Editing a nanobody against ribonuclease VapC

The target was the bacterial ribonuclease VapC: MRRQGQPRGFLLDTDVLINLLKHAPGYRLLSHRYPPALYYASISKKELYGKRGLSGAEAKAIAALLQTLRQVNLDARILECFDTLLRNYHSCGLLKADALIAATAWAKGLMLVTGNVQDFHFIEEIAVVPPADFFKSWGSVQS

The starting nanobody, numbered sequentially along the chain, was: QVQLQESGGGLVQAGGSLRLSCAASGNVGFLNWYGWYRQAPGKEREFVAAILRSGSTKYADSVKGRFTISRDNAKNTVYLQMNSLKPEDTAVYYCASNWPYYWGQGTQVTVSS

A model of the two together, with the target as the first chain:
């Protein structure tokens, strides 16, 4: 059970990280006196660096972004959650990569920020928020 | 954008009942759980009750057996039935969703002795 007003932190799905790297409209990490903790899963790091034709400049940009965020490494609890989610949501078309992202969010008590809300919203163990809502909300607090 | 609007608050005598409603509007299809929180003057906001998409419910110990949370999916509305009200239940009640990321404006409940 999360306390009023703030989740423990946010897990940024791979699509969000990509859009941050591209400086997509509305994708801006905010300077804040007390910012929420922002995380990424190790599988998202692997996906970013696994881009076909990745340049040295792109690799440097990825490293710079990820240094501002906290990595969540796989552990036994995440793997336990992963197996549970696959078992419970197989019939919903849950893909293994998405199950691992969701399991990471569940195991660590994080809210998942993703543009692919339809791939996750049926998973009751986690909460999702679209990037438009996420960045708009934190932008307002900055002002 | 998600909007949550509470209604049904008011003044009631101790032992009485009230039913709060929370109407959700906007792009709400991704919301998979709703909750009620309350804040009495000079106190921190506290959890009251929650309901998941599956219909599973959770309650704070202080309200178990007296309050019932329910939802009407067709209306995108969540209800809090509050029975056997006590003066200690006096607070502003807030509807919340998705690990309470989205909040309503609140509705006042006042229980007189």
């Amino acid at each position: 059970m999360r306390r009023q007003g703030q989740p423990r932190g946010f897990l940024l799905d791979t699509d969000v990280l990509i859009n941050l790297l591209k400086h997509a409209p509305g994708y801006r990490l905010l300077s804040h006196r007390y910012p929420p903790a922002l995380y990424y899963a190790s599988i998202s790091k692997k996906e970013l660096y696994g881009k076909r034709g990745l340049s040295g400049a792109e690799a440097k940009a990825i490293a710079a972004l990820l240094q501002t965020l906290r990595q969540v490494n796989l552990d036994a609890r995440i793997l336990e959650c992963f197996d549970t989610l696959l078992r419970n949501y197989h019939s919903c078309g849950l893909l293994k990569a998405d199950a691992l992202i969701a399991a990471t969010a569940w195991a660590k008590g994080l809210m998942l920020v993703t543009g692919n809300v339809q791939d996750f919203h049926f998973i009751e163990e986690i909460a999702v928020v679209p990037p438009a809502d996420f960045f708009k909300s934190w932008g307002s607090v900055q002002s | 954008q998600v909007q949550l609007q509470e209604s049904g608050g008011g003044l009631v005598q101790a032992g009485g009942s009230l039913r709060l409603s929370c109407a959700a509007s906007g792009n709400v299809g991704f919301l998979n759980w709703y909750g009620w929180y309350r804040q009495a003057p000079g106190k921190e906001r506290e959890f009251v009750a929650a309901i998941l998409r599956s219909g599973s419910t959770k309650y704070a110990d202080s309200v178990k057996g007296r309050f019932t949370i329910s939802r009407d999916n067709a209306k995108n509305t969540v209800y809090l039935q509050m029975n056997s009200l006590k003066p200690e239940d006096t607070a502003v009640y807030y509807c919340a969703s998705n690990w309470p990321y989205y909040w309503g404006q609140g509705t006042q409940v006042t229980v007189s002795s």

All structures and binding outcomes described here were computed rather than measured.

The first mutant carried Tyr102Arg in the nanobody's CDR3, where the tyrosine lay against the target's Asp133 and hydrogen-bonded to it. It scored below the starting design, which remained the reference, the best design so far. No reliable binding pose emerged. Arginine can pair with aspartate, but opposite charge evidently did not make up for the tyrosine, perhaps because its rigid ring mattered.

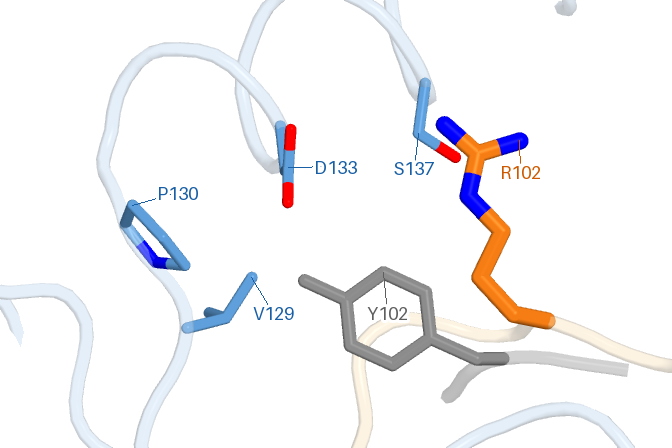
Tyr102Arg laid onto the earlier design's pose near target Pro130 and Asp133, with the old side chain gray, the new one orange and target residues blue. These views use one predicted model apiece and draw its polar contacts as dashes; the text goes by what most predictions agree on, which may be fewer bonds.

Gly29Ser added a small polar side chain in CDR1, where the glycine only grazed the target's His121. The mutant was predicted to bind more weakly and was dropped. Its placement on the target was uncertain, and so faint an original contact did not explain the loss.

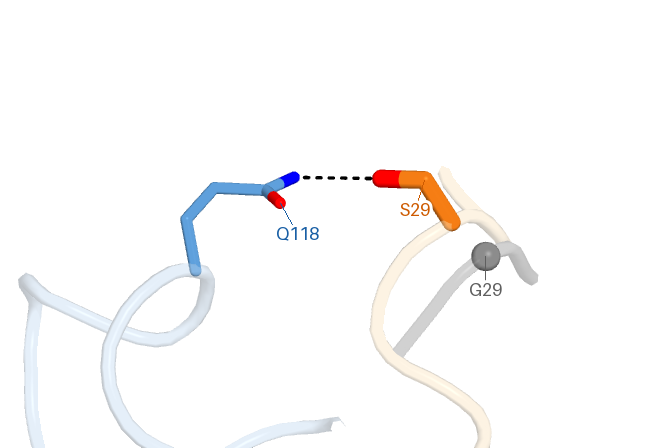
Gly29Ser near target Gln118.

Tyr101Leu changed a CDR3 residue that rested on the target's Phe10, Met111 and Val129 and hydrogen-bonded to the backbone of Asp133. The modelled interface deteriorated, and the tyrosine stayed. The mutant had no dependable pose. Leucine is hydrophobic, like that patch, but probably could not cover it as a broad aromatic ring did.

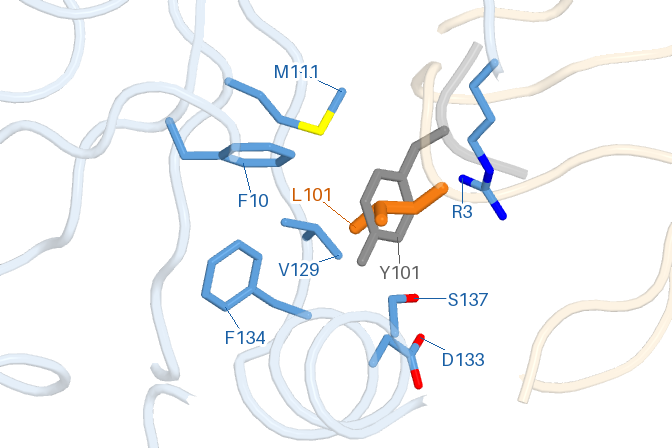
Tyr101Leu among target Phe10, Met111, Val129 and Asp133.

Leu52Phe and Tyr101Asn were tried together. Leu52, in CDR2, brushed the target's Glu124, while Tyr101 occupied the hydrophobic patch. The pair scored below the reference and was discarded. Again the pose was unresolved. A small polar amide seemed a poor match for Phe10, Met111 and Val129, though this mutant could not separate the two edits.

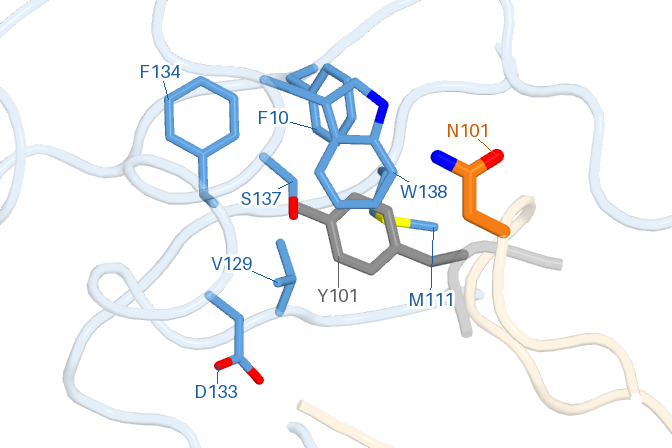
Tyr101Asn beside target Phe10, Met111 and Val129.

Trp99Arg replaced a CDR3 tryptophan that lay across the target's Gly109, Leu110, Met111 and Ala127. This mutant was predicted to bind far more tightly and became the reference. The arginine kept the Ala127 contact, gave up the others and hydrogen-bonded to the backbone of Glu124. Its long, flexible side chain probably suited the site by reaching a backbone carbonyl that the tryptophan had left unused.

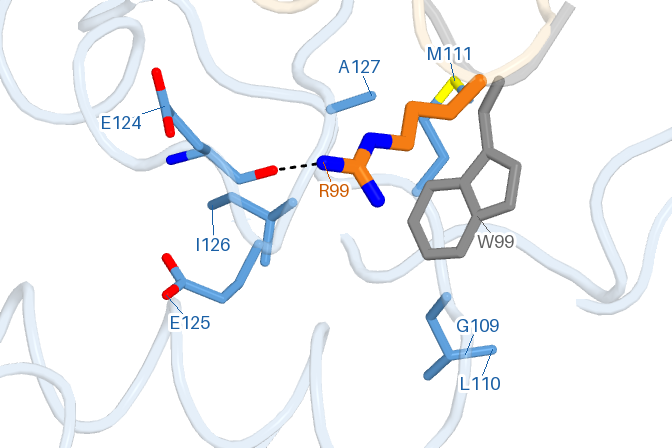
Trp99Arg with target Gly109, Leu110, Met111, Glu124 and Ala127.

Tyr101Phe removed the hydroxyl from the ring on the target's Phe10, Met111 and Val129. In the new reference, this tyrosine hydrogen-bonded to Ser137 as well as to the Asp133 backbone. The modelled interface improved, and the edit was carried forward. Phenylalanine lost those hydrogen bonds but held the patch and also packed against Asp133 and Phe134. Elsewhere, the nanobody's Arg53 gained a hydrogen bond to the target's His121. Taken with the leucine and asparagine mutants, this suggested that the ring was what counted at position 101.

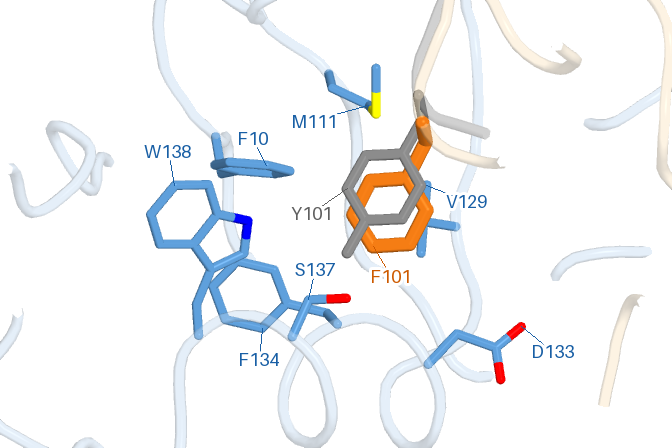
Tyr101Phe among target Phe10, Met111, Val129, Asp133 and Phe134.

Asn98Gln and Pro100Gly came together in CDR3. The asparagine touched the target's Ala127 and hydrogen-bonded to the Val128 backbone, and the proline sat against Gly5. The double mutant scored above the reference and took its place. Glutamine preserved the asparagine's contacts and extended to Val129, which the nanobody's Tyr102 now also touched. Glycine only skimmed the target's Gly5 and Pro7. A longer amide and a more flexible loop may have let CDR3 settle along the target's strand, but neither edit could be credited alone.

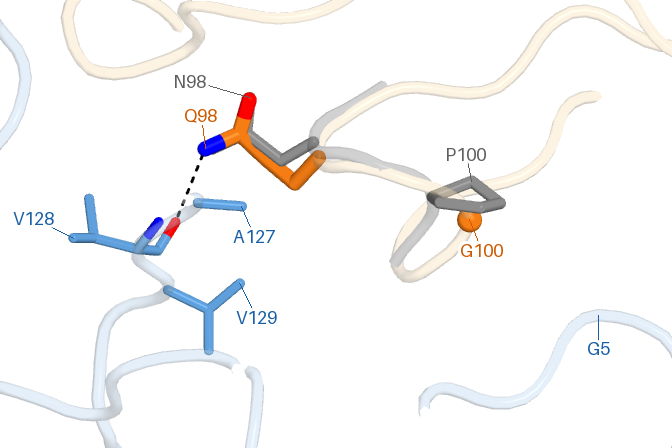
Asn98Gln and Pro100Gly with target Gly5, Ala127, Val128 and Val129.

Asn32Ile altered a CDR1 residue that hydrogen-bonded to the backbone of the target's His121, Ile123 and Ile126. Predicted binding was far weaker, so the asparagine was kept. Isoleucine leaned on His121 and Glu124 but made none of those bonds. Its hydrocarbon side chain probably left the backbone groups of this target loop without a polar partner.

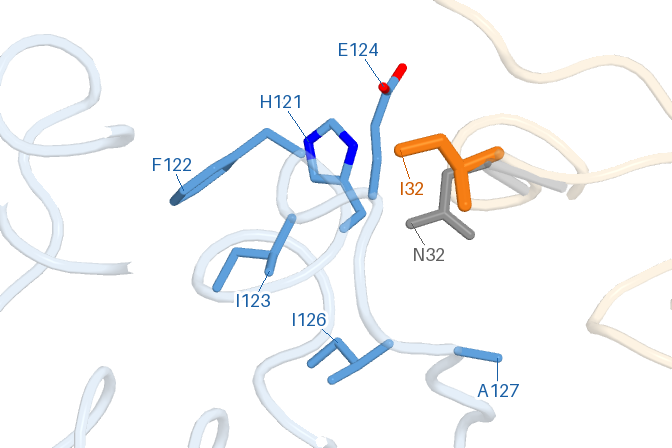
Asn32Ile beside target His121, Ile123, Glu124 and Ile126.

Leu52Phe was then tried alone, with the leucine now resting on the target's Glu124. The mutant scored about level with the reference and was not adopted. Phenylalanine touched the same residue, so the larger side chain apparently added little. This made Tyr101Asn the likelier cause of the earlier pair's decline, although the background had changed.

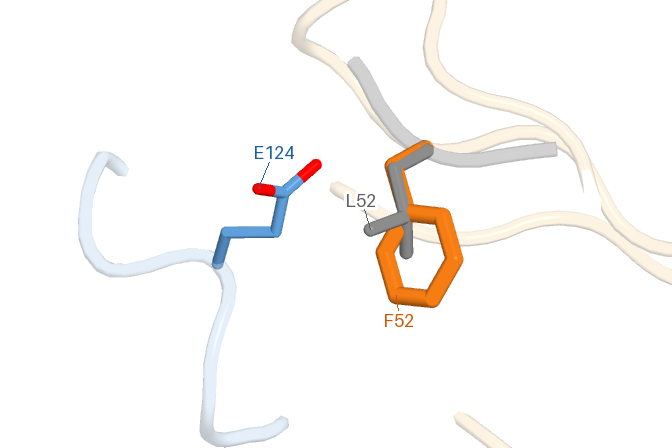
Leu52Phe next to target Glu124.

Gly29Ser was revisited on the current reference, where the glycine still had only a glancing contact with the target's His121. The modelled interface was essentially unchanged, and glycine stayed. Serine was just as marginal a contact. The edit's earlier cost therefore seemed to depend on the surrounding design.

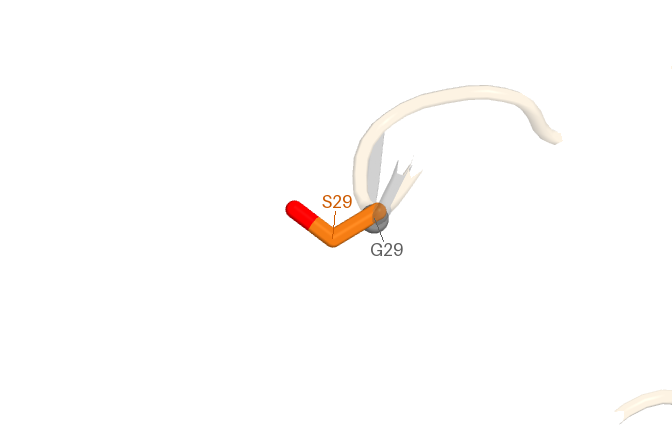
Gly29Ser, with no target residue close enough to be drawn.

Tyr34Ile in CDR1 was combined with Arg53Trp in CDR2. The tyrosine had no lasting contact with the target, and the arginine by now only brushed His121 and Glu124. This mutant was predicted to bind more weakly and was set aside. Tryptophan packed against His121, as did the nanobody's Asn32, while Ile34 found no steady partner. These contacts did not account for the decline. The tryptophan may have been too bulky, or Tyr34 may have supported the nanobody's own loops.

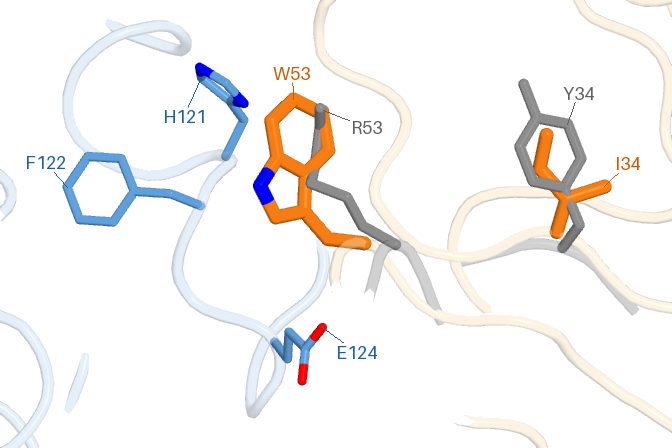
Tyr34Ile and Arg53Trp, with target His121, Phe122 and Glu124.

Arg53Tyr put a smaller aromatic side chain in place of the same arginine, at the fringe of the target's His121 and Glu124. Predicted binding stayed about the same, and the reference stood. Tyrosine lay against His121 and Phe122. The nanobody's Gln1 also gained a hydrogen bond to the target's Lys136, its Asn32 touched His121, and its Tyr37 touched Gly5. Added contacts thus did not guarantee a more favorable prediction.

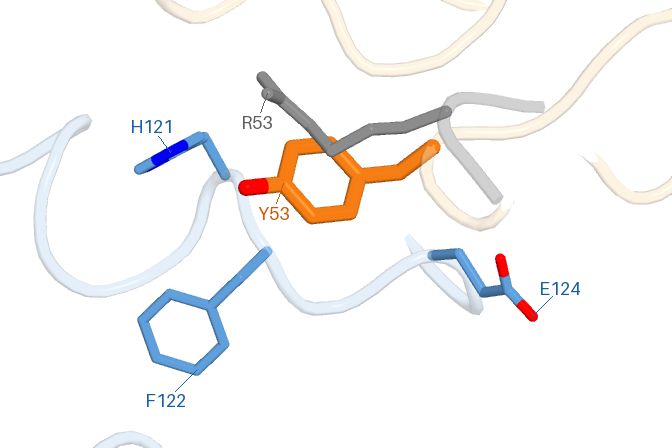
Arg53Tyr near target His121, Phe122 and Glu124.

Ser56Arg and Lys58Glu changed two CDR2 residues, neither of which touched the target consistently. The mutant scored much like the reference, and neither edit was retained. Arg56 formed a salt bridge with the target's Glu124, while Glu58 made no stable contact. Salt bridges at a protein surface compete with water and often yield little, though the two edits could also have offset each other.

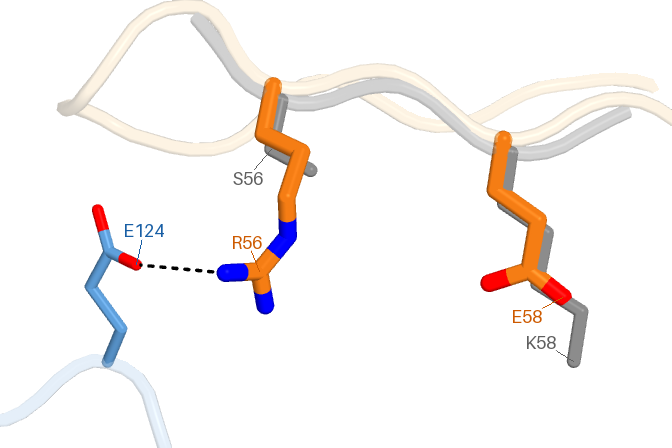
Ser56Arg and Lys58Glu, with target Glu124.

Tyr102Met replaced the CDR3 tyrosine that now packed against the target's Val129 and Asp133 and hydrogen-bonded to the latter. The modelled interface deteriorated sharply, and the edit was rejected. No trustworthy pose was found. Since neither arginine nor methionine could stand in, the site probably favored tyrosine's combination of a flat ring and a hydrogen-bonding tip.

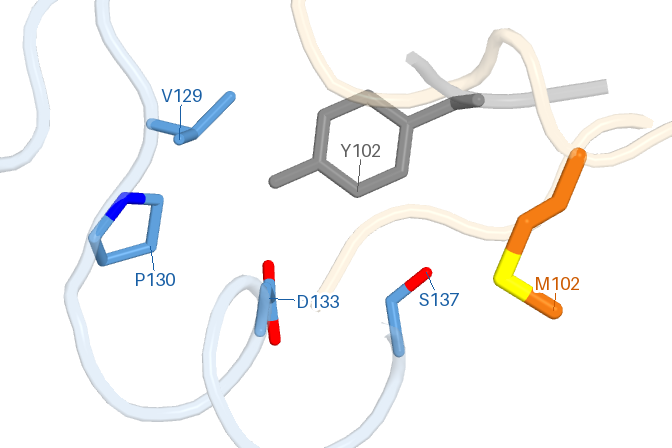
Tyr102Met laid onto the earlier design's pose near target Val129, Pro130 and Asp133.

Arg53Phe again exchanged the arginine that skimmed the target's His121 and Glu124. The mutant was predicted to bind about as tightly as the reference and was not kept. Like tyrosine, phenylalanine lay against His121 and Phe122, and the nanobody's Asn32 again touched His121. Aromatic packing at this edge of the site seemed to offer no net gain.

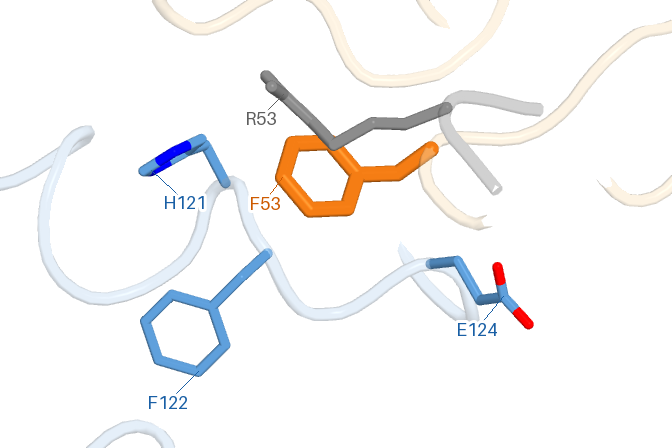
Arg53Phe near target His121, Phe122 and Glu124.

The best design overall carried Asn98Gln, Trp99Arg, Pro100Gly and Tyr101Phe, all in CDR3. It scored far above the starting nanobody, and its interface was modelled with confidence.

Its sequence was: QVQLQESGGGLVQAGGSLRLSCAASGNVGFLNWYGWYRQAPGKEREFVAAILRSGSTKYADSVKGRFTISRDNAKNTVYLQMNSLKPEDTAVYYCASQRGFYWGQGTQVTVSS

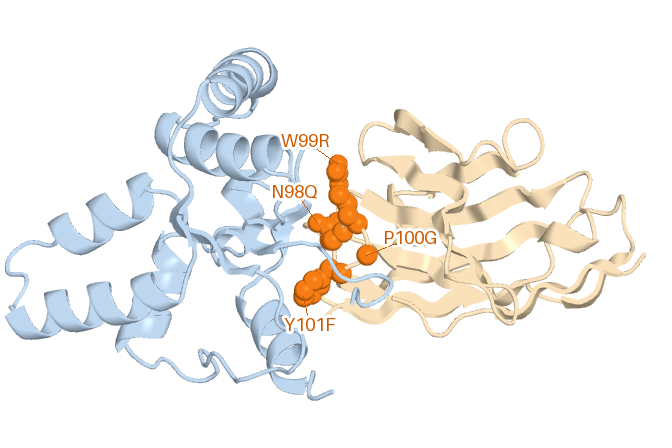
The whole final complex, with the target pale blue, the nanobody pale orange and side chains that differ from the start as orange spheres.

Against this target, the predictions favored a binder anchored by CDR3 and CDR1. Position 101 preferred phenylalanine on the target's Phe10, Met111, Val129 and Phe134, and position 102 preferred tyrosine at Asp133. Polar side chains that reached the target's backbone were also favored: Asn32 at the loop around Ile123, Arg99 at Glu124, and Gln98, tested only with Gly100, at Val128. The nanobody's Phe30 on the target's Val117, Val128 and Pro130, its Ser54 at Glu124, and its framework Arg45 and Trp103 at Gln4 and Gly5 completed the interface but were never varied.

The predictions argued against removing the rings at 101 and 102, placing a hydrophobic residue at 32, or pairing Ile34 with Trp53. Added bulk or altered charge in CDR2 brought no predicted gain, even where it created new contacts.